Side-chain swaps in a minibinder against NTF2-related export protein

The target is NTF2-related export protein from Bilateria, a factor in the export of mRNA from the nucleus. The site spans its N-terminal strand, a stretch of β-sheet, and nearby helices and loops. The binder has 64 residues and five strands. All structures and binding effects described here are computed predictions, not measurements.

Target sequence: MARFQFEVAKMSSADLKLQLEQAVLAGKEFHKLYYEKFDKRRNMLNKLYMDSATMVWNGNPLQGCEAILKFLDQLPTSEHTIDSLDCQPIPSVVTQGQTSLMVIVGGRVKFEGTKETFTFTENFMLTTQGGVWKIASDCFRYQE

Starting binder: MRRRYRIRRFFLPFNGEEMLVAIIYDEDGNLVAIILEREGELYLILYQEDEDGEVTVIVFRYTR

At the outset, the binder's fifth strand pairs with target residues Arg3 to Ser13 through backbone hydrogen bonds. Its first two strands lie across target Asp86, Gln88, Met102 and Asn123, while the third and fourth reach target Pro91 and Val94. Each step makes one or more swaps in the template, meaning the best design so far, and is judged against it.

The binder carrying Glu49→Gln is predicted to match the template in binding. On the fourth strand, glutamate rests against target Ser13 and hydrogen-bonds to it. Glutamine keeps just the bond, which evidently needs no charge. A salt bridge from binder Arg6 to target Asp86 also drops out. The template stands.

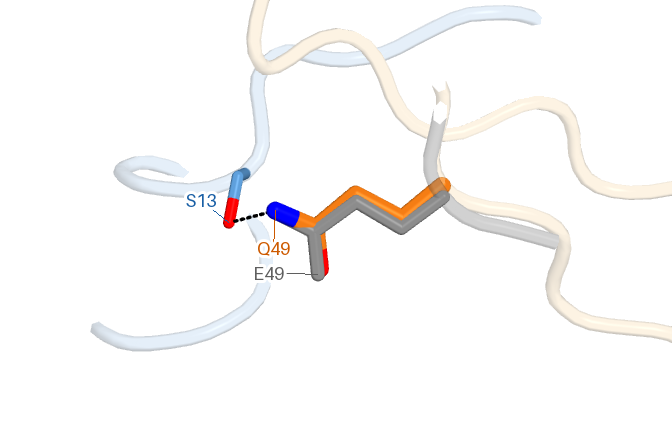
Glu49→Gln beside target Ser13, with the old side chain gray, the new one orange and target residues blue. Here and below, any dashes link polar atoms that lie close in one sampled model; a bond that most other predictions lack is treated as absent in the text.

For Glu18→Gln, predicted binding moves in neither direction. This second-strand residue trades a salt bridge with target Arg141 for a glancing touch on target Val56. Charge pairs compete with solvation by water, which may be why this one seems worth little. Glu18 stays.

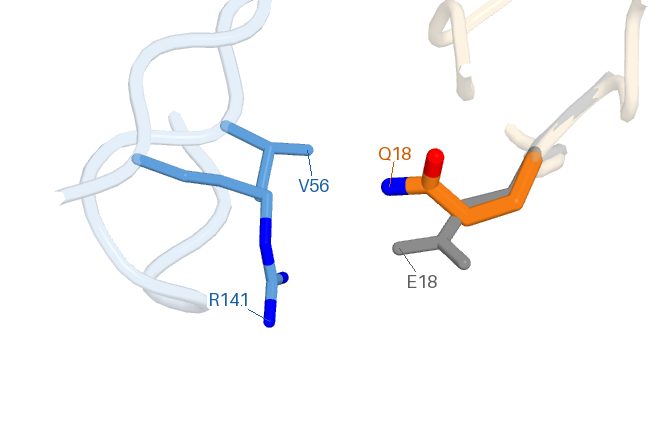
Glu18→Gln with target Val56 and Arg141.

In modelled binding, Phe11→Arg, Pro13→Arg and Ile23→Leu together are neither a gain nor a loss. Both first-strand arginines preserve backbone hydrogen bonds, to target Asn123 and Ser137 respectively. On the second strand, position 23 keeps target Gln88 but loses Met102. Individual effects could be cancelling, and none of the swaps is adopted.

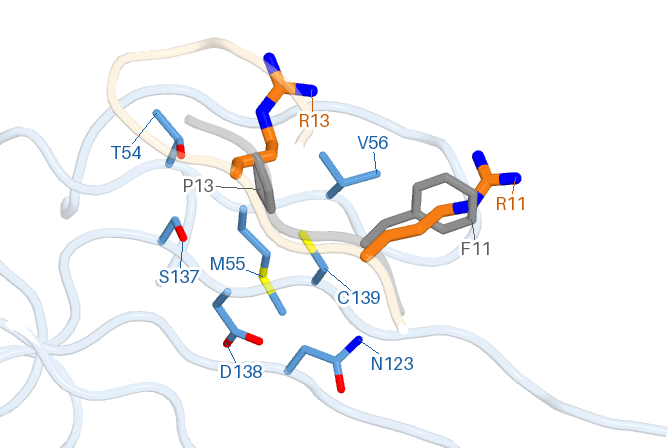
Pro13→Arg and Phe11→Arg near target Val56, Asn123, Ser137 and Cys139.

The Val59→Lys variant is expected to bind on par with the template. Lysine gives up valine's contact with target Val93 but retains the fifth strand's backbone pairing with target Glu7, probably the more important job here. Val59 remains.

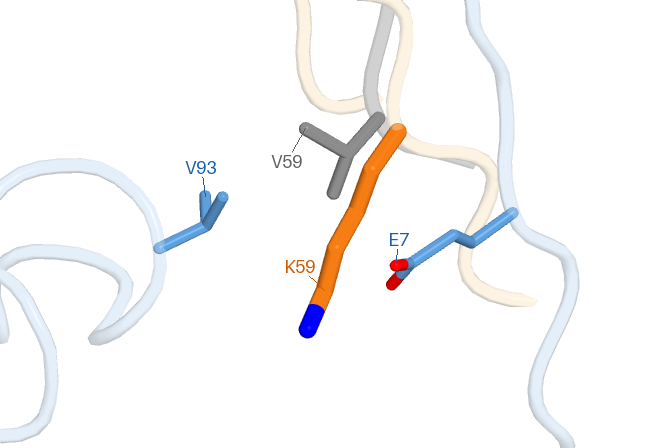
Val59→Lys with target Glu7 and Val93.

With Pro13→Val, the prediction is a binder about as tight as the template. Proline lies against target Val56 and Ser137 through Cys139. Valine keeps only the Cys139 contact and the backbone bond to Ser137, so proline's broader packing appears dispensable. The template is unchanged.

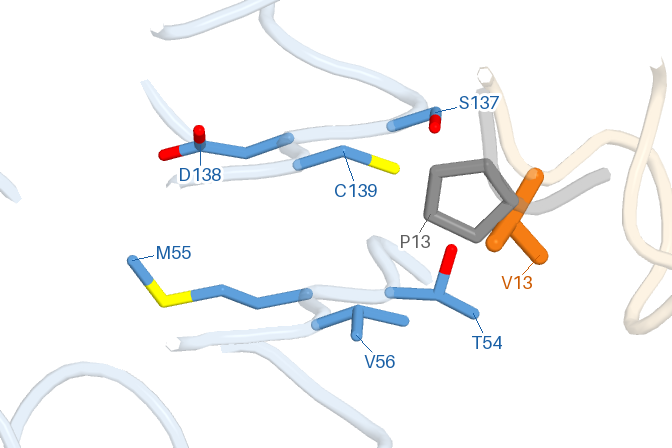
Pro13→Val near target Val56, Ser137, Asp138 and Cys139.

With Pro13→Gln, Ile34→Gly and Phe60→Asn, the predicted grip loosens. Besides proline's contacts, the template has third-strand Ile34 grazing target Pro89, Pro91 and Met102, and fifth-strand Phe60 against target Phe6. The variant cannot be placed reliably, so its contacts are unknown. Glycine and asparagine may weaken the strands, but no single swap can be blamed. All are discarded.

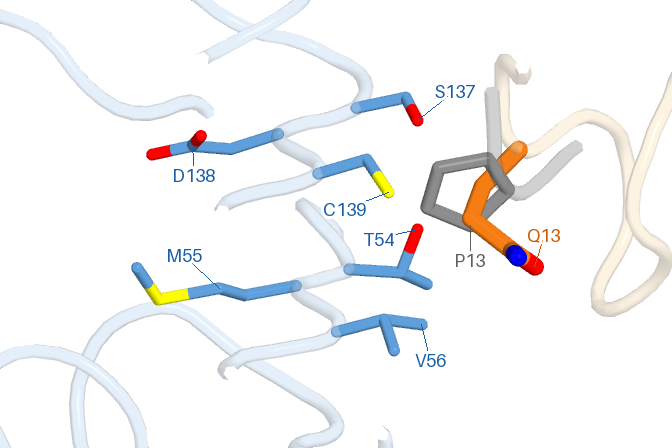
Pro13→Gln near target Val56, Ser137 and Cys139.

The binder carrying Pro13→Arg, Gly53→Asp and Glu54→Gln is predicted to outperform the template. Binder Arg13 keeps target Val56 and the backbone bond to Ser137. On the fifth strand, Asp53 adds a second hydrogen bond to target Ser13, and position 54 shifts from target Lys10 to Ser12. Elsewhere, binder Arg38 gains a bond to the backbone of target Val94. The added bonds may help, though this step cannot divide the credit. All three swaps enter the template.

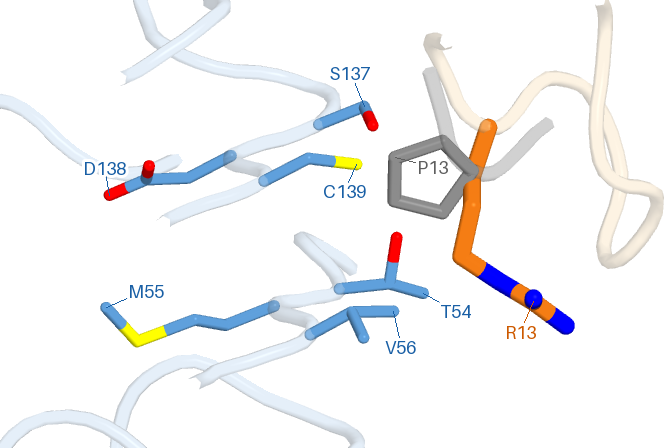
Pro13→Arg near target Val56, Ser137 and Cys139.

For Arg61→Gln, computed binding shifts neither up nor down. Both residues pair with target Gln5 through the fifth strand's backbone, an interaction that needs no positive side chain. Arg61 is retained.

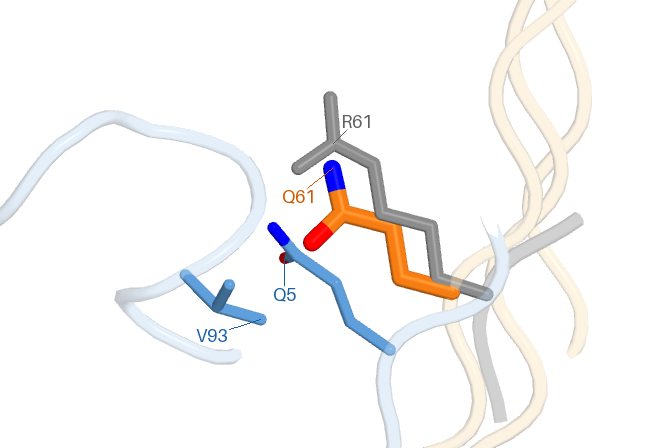
Arg61→Gln with target Gln5 and Val93.

In predicted binding, Phe60→Thr is neither an advance nor a setback. The binder's ring touches target Phe4 and Phe6, whereas threonine reaches only Phe6. Threonine suits β-strands, which may offset its smaller surface. Phe60 stays.

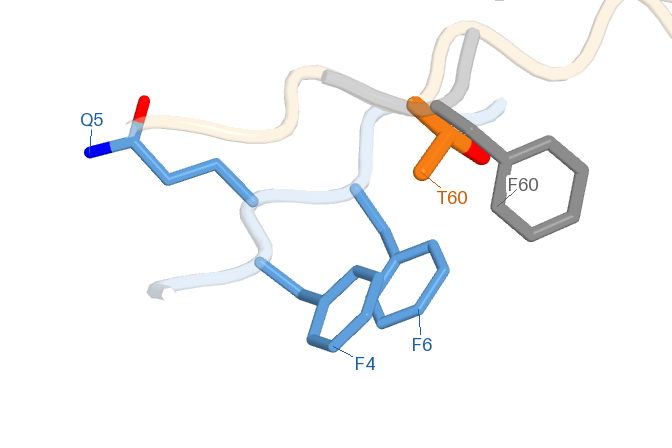
Phe60→Thr with target Phe4, Gln5 and Phe6.

The Tyr25→Thr variant is expected to bind more weakly than the template. From the second strand, tyrosine hydrogen-bonds to target Asp86 and Gln88. Threonine makes no lasting contact, and binder Leu31 and Ile34 lose target Gln88 and Met102 respectively. Both side chains carry a hydroxyl, so the likely difference is reach. Tyr25 is kept.

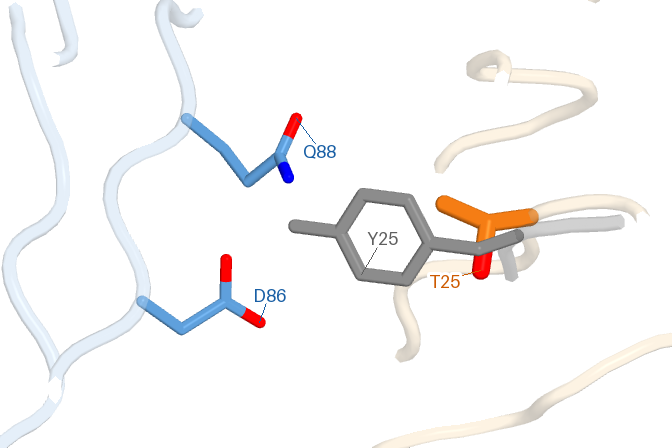
Tyr25→Thr with target Asp86 and Gln88.

With Leu36→Phe, the binder is modelled as roughly level with the template. On the third strand, leucine touches target Val94 alone, while phenylalanine also reaches Ile90, Pro91 and Met102. The wider contact does not explain the flat result, and the swap is not taken up at this step.

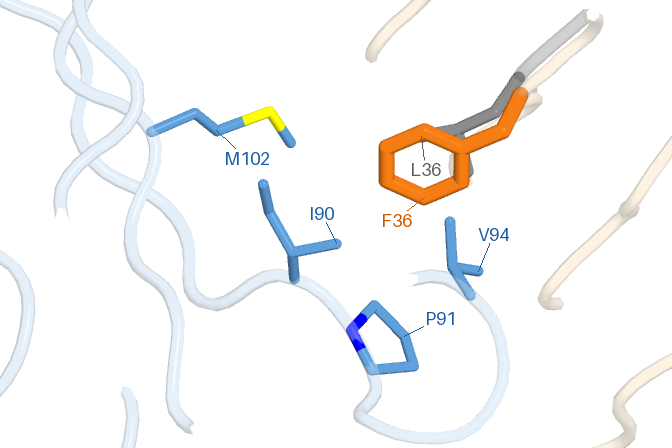
Leu36→Phe among target Ile90, Pro91, Val94 and Met102.

Under Arg8→Phe, Phe10→Val and Leu31→Val, the computed grip neither tightens nor loosens. On the first strand, position 8 loses its salt bridge to target Asp86, and position 10 leaves target Met102, Ile104 and Asn123. Loop residue 31 keeps target Gln88 but loses Leu20. Binder Arg9 now bridges to target Asp86 and binder Phe11 settles against target Thr121 and Asn123, so neighbors may be compensating. The template stands.

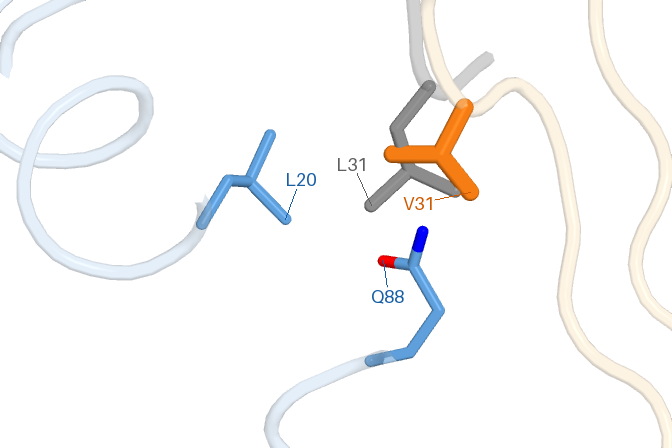
Leu31→Val with target Leu20 and Gln88.

The binder carrying Thr63→Leu is predicted to equal the template. At the end of the fifth strand, leucine preserves the backbone pairing with target Arg3 and adds packing against that residue, to no evident benefit. Thr63 remains.

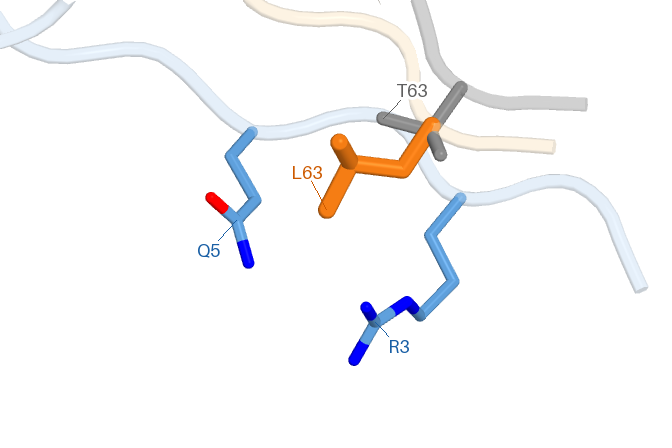
Thr63→Leu with target Arg3 and Gln5.

For Asp53→Ser, predicted binding holds steady. Serine keeps the backbone pairing with target Ser13 but loses the second hydrogen bond. That bond is therefore unlikely to explain the earlier three-swap gain by itself. Asp53 stays.

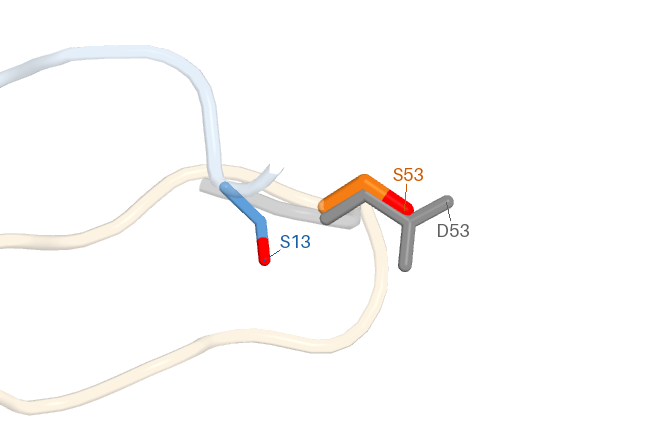
Asp53→Ser beside target Ser13.

In modelled binding, Ile34→Leu is an improvement over the template. Isoleucine sits against target Met102, and leucine engages Pro91 as well. The two side chains are the same size, so moving the branch outward probably fits this nonpolar patch better. Leu34 joins the template.

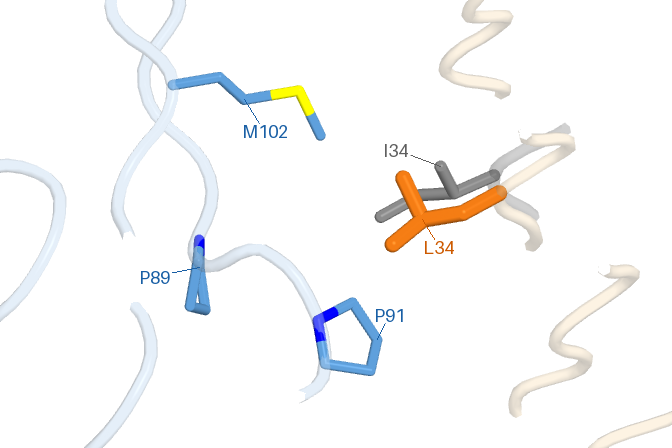
Ile34→Leu with target Pro89, Pro91 and Met102.

The Arg13→Pro variant is expected to bind less strongly than the template. Proline still touches target Val56 and Cys139, but the backbone bond to Ser137 disappears, and binder Leu12 comes away from target Met102 and Asn123. Proline made that bond in the starting design, so its rigid ring may be a problem only in the present setting. Arg13 is kept.

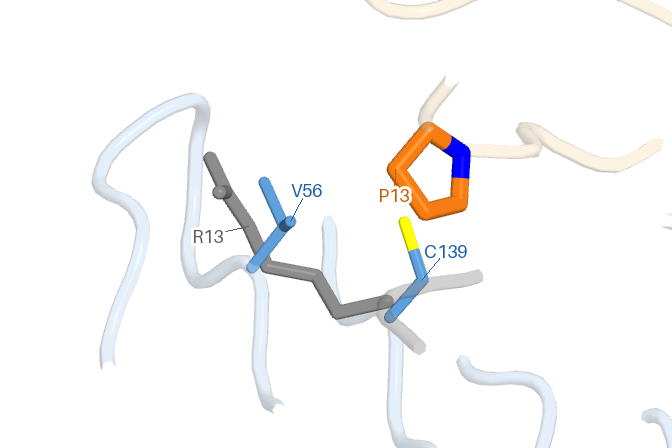
Arg13→Pro near target Val56 and Cys139, with the old binder laid onto the new pose.

With Arg8→Trp, Val59→His and Arg61→Leu, the prediction is a far looser binder. In the template, Arg8 bridges to target Asp86, while positions 59 and 61 pair with target Glu7 and Gln5. No trustworthy arrangement of the complex emerges. Each position has tolerated a different swap, so these particular side chains or their combination may be responsible. None is carried forward.

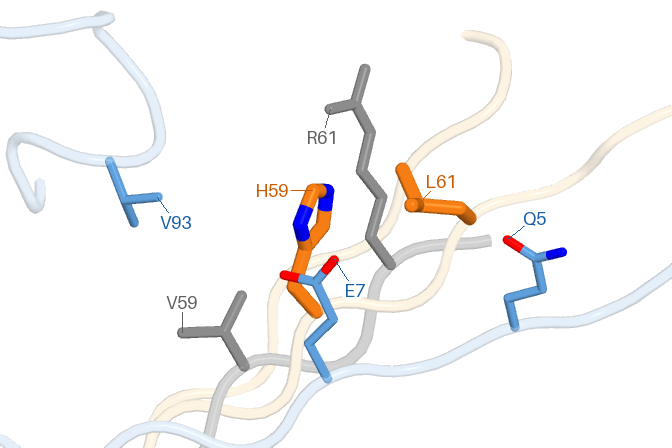
Val59→His and Arg61→Leu with target Gln5, Glu7 and Val93.

With Leu36→Phe on the current template, the predicted grip tightens. As before, the ring extends contact from target Val94 to Ile90, Pro91 and Met102. The only sequence difference from the earlier attempt is binder Leu34, which shares target Pro91 and Met102, suggesting that the two side chains fill this patch cooperatively. Phe36 enters the template.

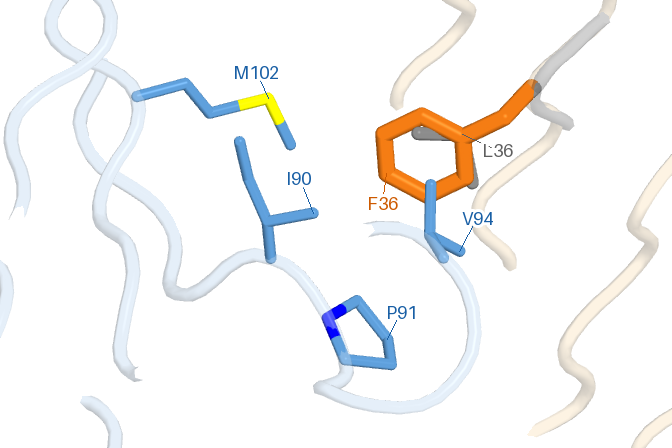
Leu36→Phe with target Ile90, Pro91, Val94 and Met102.

The binder carrying Phe10→Tyr is predicted to fall far short of the template. Phenylalanine lies on target Met102, Ile104 and Asn123, whereas tyrosine meets Ile104 and Thr121. Binder Phe11 and Arg13 also lose their backbone bonds to target Asn123 and Ser137. Since the smaller valine was tolerated alongside other swaps, the added hydroxyl plausibly finds no room and displaces the strand. Phe10 stays.

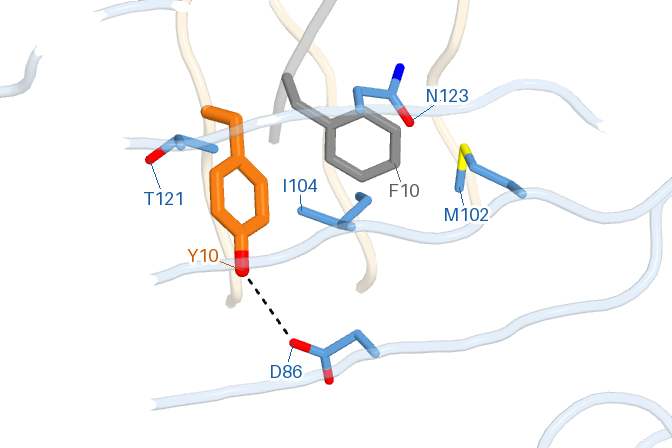
Phe10→Tyr among target Met102, Ile104, Thr121 and Asn123.

The best design carries Pro13→Arg, Ile34→Leu, Leu36→Phe, Gly53→Asp and Glu54→Gln. It is predicted to bind far better than the starting binder, and its interface is modelled with confidence.

Final binder: MRRRYRIRRFFLRFNGEEMLVAIIYDEDGNLVALIFEREGELYLILYQEDEDDQVTVIVFRYTR

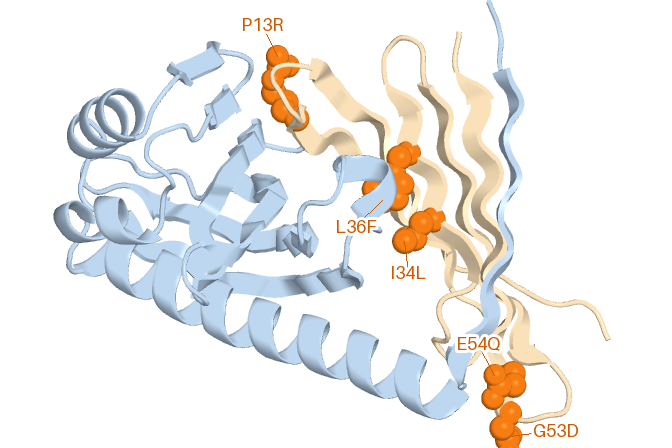
The final complex, with the target pale blue, the binder pale orange and side chains that differ from the start as orange spheres.

Against this target, the predictions favor a binder anchored by backbone hydrogen bonds along its first and fifth strands, with fitted nonpolar side chains between them. They favor binder Leu34 together with Phe36 over target Ile90, Pro91, Val94 and Met102, and phenylalanine at binder position 10 against target Met102, Ile104 and Asn123. Binder position 25 appears to need a long hydrogen-bonding side chain, such as tyrosine, to reach target Asp86 and Gln88. At binder position 13, arginine is preferred to proline once Leu34, Asp53 and Gln54 are present.

The predictions are indifferent to the single swaps tried at binder positions 18, 49, 53, 59, 60, 61 and 63, many of which touch the target mainly through the backbone. They argue against adding a hydroxyl to Phe10, shortening Tyr25, or assuming that positions tolerant of one swap will accept others in combination.